# Side-chain changes in a minibinder against UPF0598 protein F59C6.12

The target was UPF0598 protein F59C6.12 from Rhabditomorpha, or possibly one domain of it. Its site combined a helix bearing charged and aromatic side chains with neighbouring strands and loops.

Target sequence: MILTFARSLYTQGQYNGKIREYFYYVSHNGFLFLDDSRMKNFTAAYKDIQFLNFFYRKIKENKTGRYEDTFPWVSLCGIERNFLRCDDTPLVYTELDSTEKELRIGQSTIYHSFQPSSLSMNSSGRVYHKCPIGGKALVADKLTDKLYRRFRFDDDGVPVGFQCGEQIIELKK

Starting 68-residue minibinder: LNLDYIPLGESMKAIVFEQNGKYHVFIRHIDRPEGGRPRAALGLTEEQAEAVLAKYREIAAEVDAALQ

This is the structural model for those sequences.
């Protein structure tokens, strides 16, 4: 086993050549913060829609050779390299629109199609939906709370279905 | 079918409902940015669900006291 650094040390806005490097964290509720923010509350979260849309559209796996062990994701913005680590998944679904056709990513205006058969629940009660980045994305707490009663469980407590109107949609394995 | 939304002090909550005689309990921690301590206990009897809720009421009281 290679000796794993407990974490790589960094400075926000540091240079690697002409590249400026920044370090971000995304919470289980889909809020984006600077990674070194002491208080990860609503005040500290990034809210600018143009920035969030740009940031989230550019996320991909960190293959830069830098900080890959602690920041698995990166958003590449010109000469700015934005490293990202996350509580769970880099994209987090925070809202389901009123027609139940689309899921909102974080606090952005980017939406993905809602596919109820791709919903899943892990042993701690976290809910996921399929996502083109990372294979799946966490559903944030506020949305998950609204979805819990729509799950259908078998006699062993295993989630097997999801109610959509009067239909029960079978969950994929 | 029935959804009970149960506050557990200021920083936690439980969501409890019954389906086909089984109770499902979900414990949420509101202000934990790094994954907190979400918990689920699924397929419980009513007595087991009450015991889980009693346990988390005690935990929430300790958390709230520590935050004052």
């Amino acid at each position: 086993m290679i000796l794993t650094f407990a974490r790589s040390l960094y400075t926000q806005g540091q240079y690697n050549g002409k590249i400026r490097e920044y370090f971000y964290y995304v919470s289980h509720n889909g809020f984006l913060f600077l990674d070194d923010s002491r208080m990860k509350n609503f005040t500290a979260a990034y809210k600018d829609i143009q920035f969030l849309n740009f940031f989230y559209r550019k996320i991909k796996e960190n293959k830069t050779g830098r900080y890959e062990d602690t920041f698995p994701w990166v958003s590449l913005c010109g000469i700015e390299r934005n490293f990202l680590r996350c509580d769970d998944t880099p994209l987090v679904y925070t809202e389901l629109d009123s027609t139940e056709k689309e899921l909102r990513i974080g606090q952005s205006t980017i939406y993905h199609s809602f596919q109820p058969s791709s919903l899943s629940m892990n042993s701690s009660g976290r809910v996921y939906h399929k996502c083109p980045i990372g294979g799946k994305a966490l559903v944030a707490d506020k949305l998950t709370d609204k979805l819990y009663r729509r799950f259908r469980f078998d006699d062993d407590g295993v989630p097997v279905g999801f109610q959509c109107g009067e239909q029960i949609i079978e969950l994929k394995k | 079918l029935n959804l009970d939304y149960i506050p557990l002090g200021e920083s936690m909550k439980a969501i409890v409902f019954e389906q086909n005689g089984k109770y499902h309990v979900f414990i949420r921690h509101i202000d934990r940015p790094e994954g907190g301590r979400p918990r689920a206990a699924l397929g419980l009897t009513e007595e087991q669900a009450e015991a889980v809720l009693a346990k988390y009421r005690e935990i929430a009281a300790e958390v709230d006291a520590a935050l004052q």

All structures and binding outcomes here came from computation, not measurement. Each candidate was made from the template, meaning the best design so far, and substitutions always refer to the binder.

## 1. K22M/I30F/L42E

When K22M/I30F/L42E was applied, predicted binding went down sharply. Binder L42, on strand 4, had rested against target F153 and G157, whereas K22 and I30 made little or no contact. The candidate could not be placed reliably. A carboxylate beside that aromatic ring was a plausible cause, though it was not tested alone.

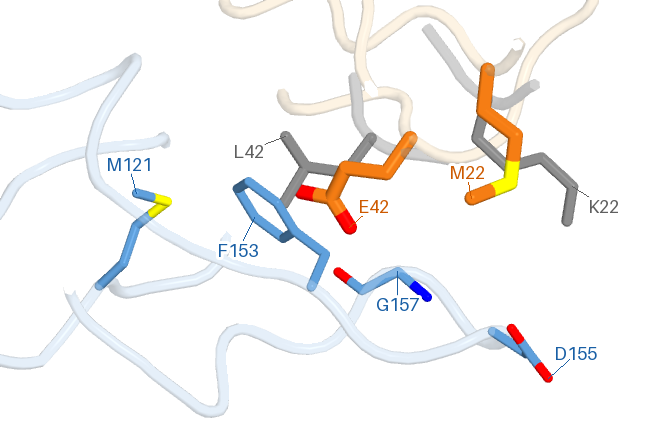
L42E and K22M near target M121, F153, D155 and G157, with old side chains gray, new ones orange and target residues blue. In every panel, a dashed line is a polar contact in that particular model; a bond that most other predictions lack is treated as absent in the text.

## 2. I15E

For I15E, the predicted outcome was a large loss of affinity. Binder I15, on strand 2, had lain against D145 and Y148 of the target helix, and no convincing complex remained. Glutamate probably both removed nonpolar packing and brought a negative charge up to the aspartate.

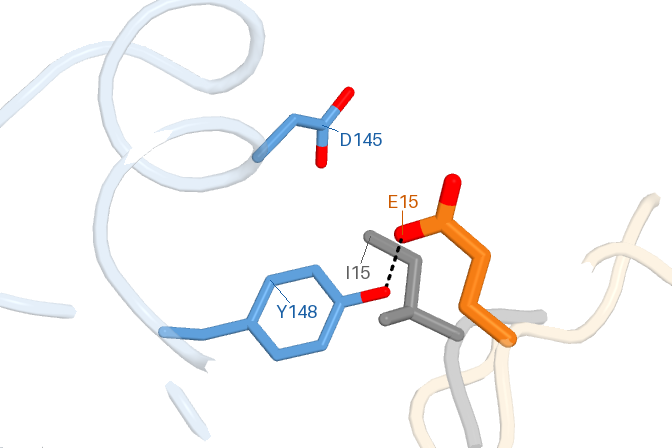
I15E beside target D145 and Y148.

## 3. Q19H/H24F/P33Y

Built from the unchanged template, Q19H/H24F/P33Y was modelled as a far weaker binder. Binder Q19, on strand 2, had hydrogen-bonded to the backbone of target F151 and F153, while H24 met target F153 and P33 met target K40. Histidine may not reproduce glutamine's reach, but without a dependable structure the blame could not be divided.

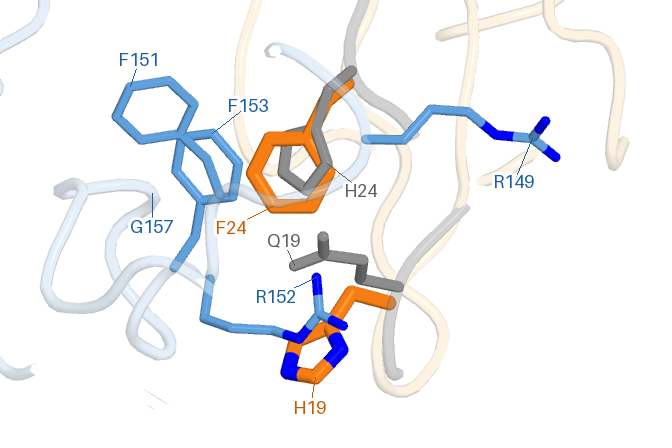
Q19H and H24F with target F151, R152 and F153.

## 4. F17G/H24D/A40Q

With F17G/H24D/A40Q, the computed grip loosened drastically. Binder F17, on strand 2, had contacted target Y148, R149 and F153, and A40 had paired backbones with target S124. The new binding mode was unresolved. Glycine removes the ring and tends to destabilize strands, although aspartate near target F153 or added bulk at position 40 could also have hurt.

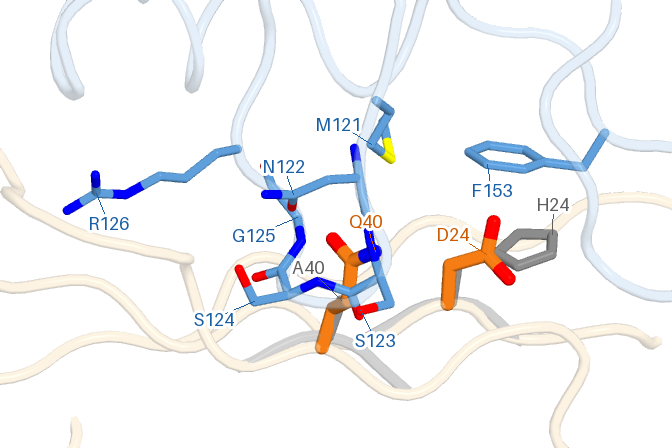
A40Q and H24D laid onto the earlier pose, near target S124 and F153.

## 5. Q19W/H24M/A40Y

Set against the template, Q19W/H24M/A40Y was far inferior in predicted binding. No trustworthy placement emerged. Tryptophan lacks the amide with which binder Q19 held the target backbone, and tyrosine may have crowded the pairing at target S124. Neither effect was separated from that of H24M.

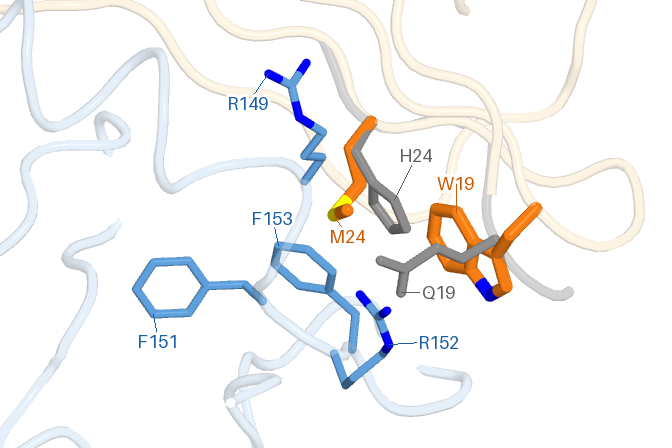
Q19W and H24M superimposed on the earlier pose, near target F151, R152 and F153.

## 6. R32K

R32K was expected to leave the binder on par with the template, which was kept. The loop arginine had only grazed target H28, and lysine similarly brushed target H28 and N29. Keeping the charge at such a marginal contact apparently changed little.

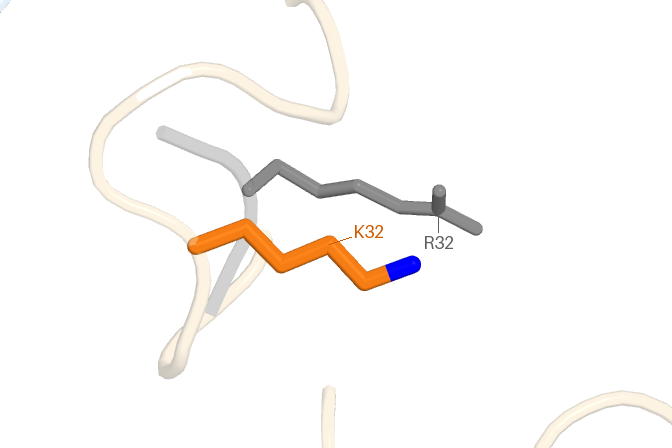
R32K, with the old binder laid onto the new pose.

## 7. H24F

With H24F applied alone, predicted binding went up, and this became the template. Both rings at this strand 3 position sat against target F153, but the less polar phenylalanine probably suited it better, even though binder L42 lost its packing on target F153 and G157. In hindsight, candidate 3 likely suffered from Q19H, P33Y or both.

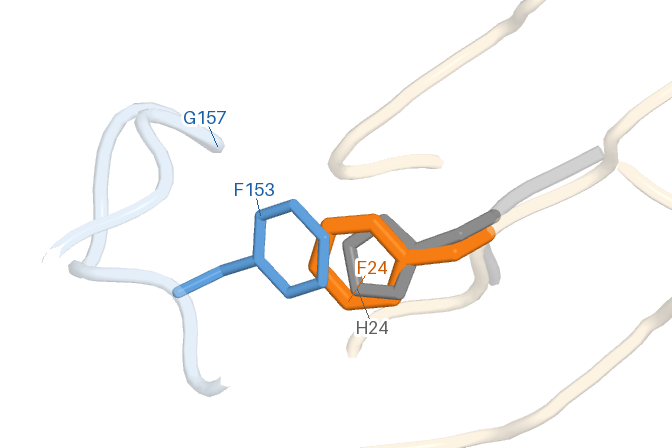
H24F beside target F153 and G157.

## 8. Y5D/P33S/G35D

The prediction for Y5D/P33S/G35D was a gain of affinity, and all three loop substitutions were carried forward. Binder Y5 had lacked a steady partner, whereas D5 formed a salt bridge with target R149, and binder L3 gained a backbone hydrogen bond to that arginine.

Binder S33 gave up the contacts that proline made in this template with target S27, F31, N41 and F42, and D35 found no lasting partner. Engaging R149 may have outweighed the losses, but no substitution was isolated.

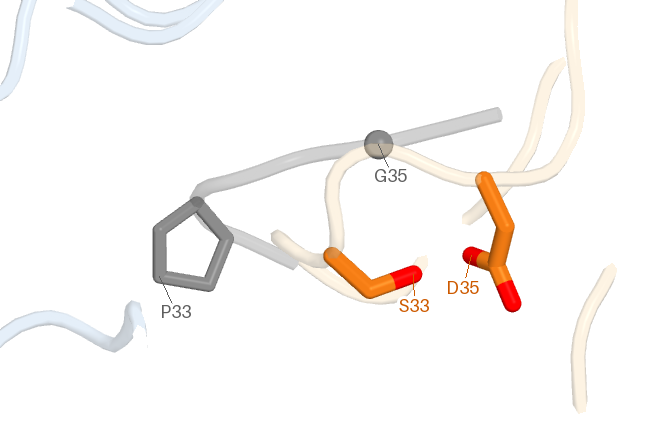
P33S and G35D, with the old binder overlaid on the new pose.

## 9. I6Q/E34R/L42R

I6Q/E34R/L42R was computed to be the stronger binder and became the template. Binder L42 had by now only skimmed the surface, while R42 lay against target M121 and hydrogen-bonded to the backbone of target G157. Arginine offers both an aliphatic stem and a donor tip, which seemed to suit this spot. Binder Q6 and R34 made little or no contact, so L42R was the likeliest contributor, although unproven.

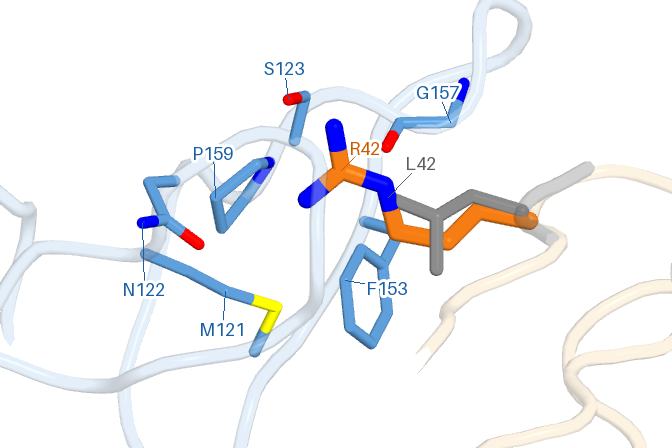
L42R among target M121, F153, G157 and P159.

## 10. F24L/R28S/A40S

The modelled grip of F24L/R28S/A40S neither tightened nor loosened, so the template stayed. Binder L24 still met target F153, and S40 kept the backbone pairing with target S124. On strand 3, binder R28 had made salt bridges to target D141 and D145 and contacted Y148, whereas serine only hydrogen-bonded to D145. New contacts from binder K13, F26 and R42 may have compensated.

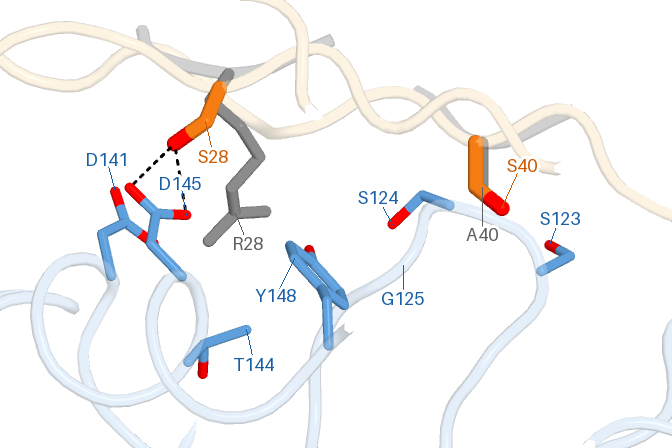
R28S and A40S with target S124, D141, D145 and Y148.

## 11. L3F/F17W/R42E

Compared with the template, L3F/F17W/R42E showed greatly inferior predicted binding. Its position on the target was uncertain. Glutamate cannot donate the hydrogen bond that binder R42 gave to target G157, and tryptophan may have been too large for the space by target Y148, R149 and F153. As in candidate 1, E42 came with other suspects.

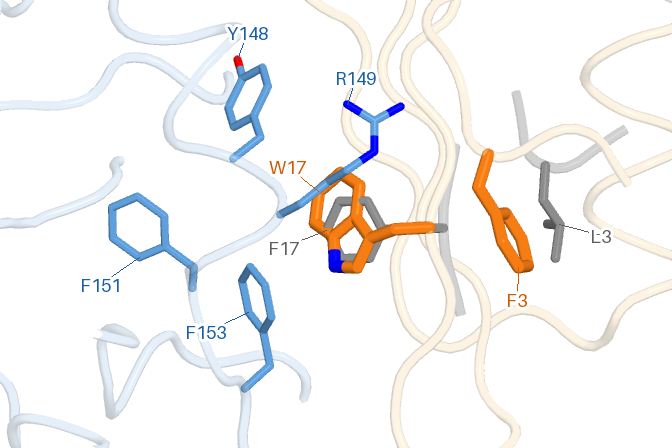
F17W and L3F near target Y148, R149 and F153.

## 12. D35Y

D35Y left expected binding level with the template and was not kept. Binder D35 had sat near the like-charged target D87, and tyrosine made no stable contact. Any repulsion at this loop position was presumably minor.

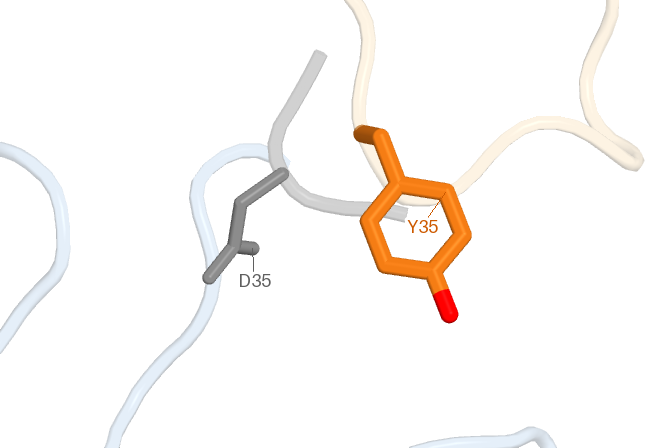
D35Y, with the old binder superimposed on the new pose.

## 13. D5E

When D5E was applied, computed binding stayed flat, and D5 was retained. The longer side chain hardly reached target R149, and binder L3 lost its hydrogen bond there, but binder D4 took over the salt bridge. Either neighbouring acid seemed able to serve.

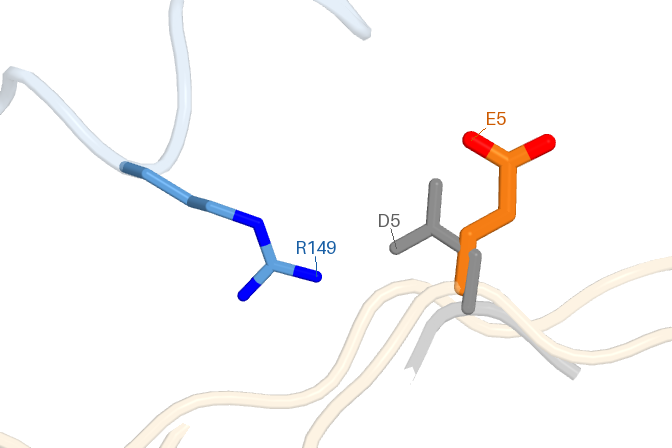
D5E beside target R149.

## 14. D4E/K13G/R42I

For D4E/K13G/R42I, the prediction was a steep loss of affinity. Binder K13, on strand 2, had formed a salt bridge with target D145, R42 had bonded to target G157, and D4 had only grazed target R149. No credible complex was obtained. Losing both basic side chains, perhaps with a strand weakened by glycine, could explain the drop.

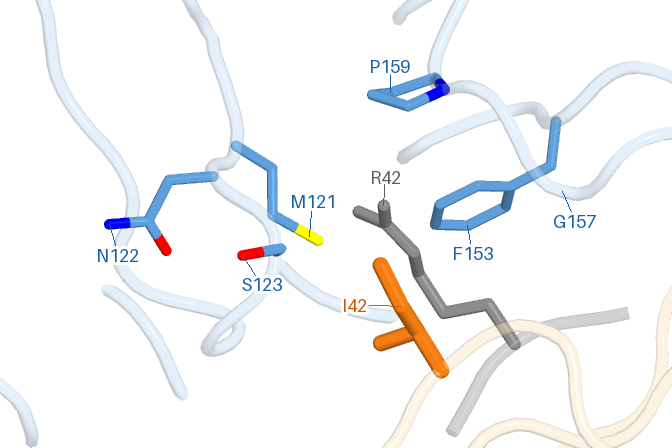
R42I among target M121, F153, G157 and P159.

## 15. I15T/R28H/D35R

I15T/R28H/D35R was predicted to be the weaker binder and was dropped. Binder T15 kept contact with target Y148 but lost D145. Binder H28 touched both without arginine's salt bridges, and R35 had no steady partner. Since candidate 10 tolerated losing R28 and candidate 12 tolerated losing D35, suspicion fell on I15T, though the other new side chains may have had their own costs.

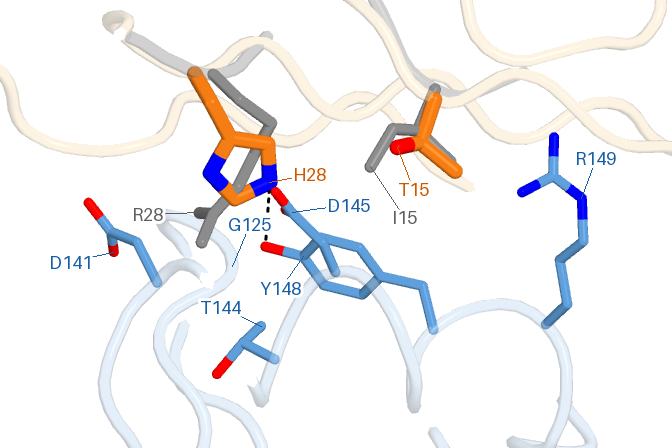
R28H and I15T with target D141, D145 and Y148.

## What this target wants from a binder

The best design was candidate 9, carrying Y5D/I6Q/H24F/P33S/E34R/G35D/L42R. Its predicted binding was far better than that of the start, and its interface was modelled with confidence.

Final sequence: LNLDDQPLGESMKAIVFEQNGKYFVFIRHIDRSRDGRPRAARGLTEEQAEAVLAKYREIAAEVDAALQ

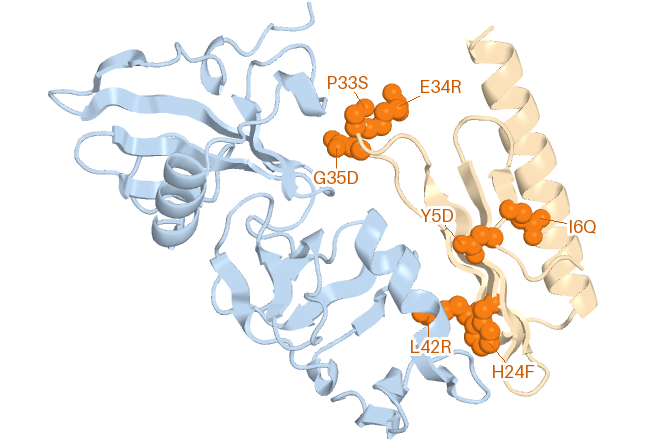
The final complex, with the target pale blue, the binder pale orange and side chains that differ from the start as orange spheres.

The predictions favored a nonpolar strand face, with binder I15, F17, F24 and F26 covering target M121, Y148 and F153. Phenylalanine beat histidine at position 24, and leucine was tolerated there in combination.

Around that core, they favored polar anchors: binder K13 against target D145, an acid near binder position 5 for target R149, the Q19 amide on the backbone of target F151 and F153, and R42 reaching target G157. Small residues at binder position 40 preserved the pairing with target S124. Binder R28 was replaceable in one combination, and loop positions 32 and 35 were permissive.

The clearest thing to avoid was an acid at binder position 15. On the weaker evidence of combined substitutions, the predictions also disfavored glycine at 13 or 17, acids at 24 or 42, tryptophan at 17, rings at 19 and bulky side chains at 40.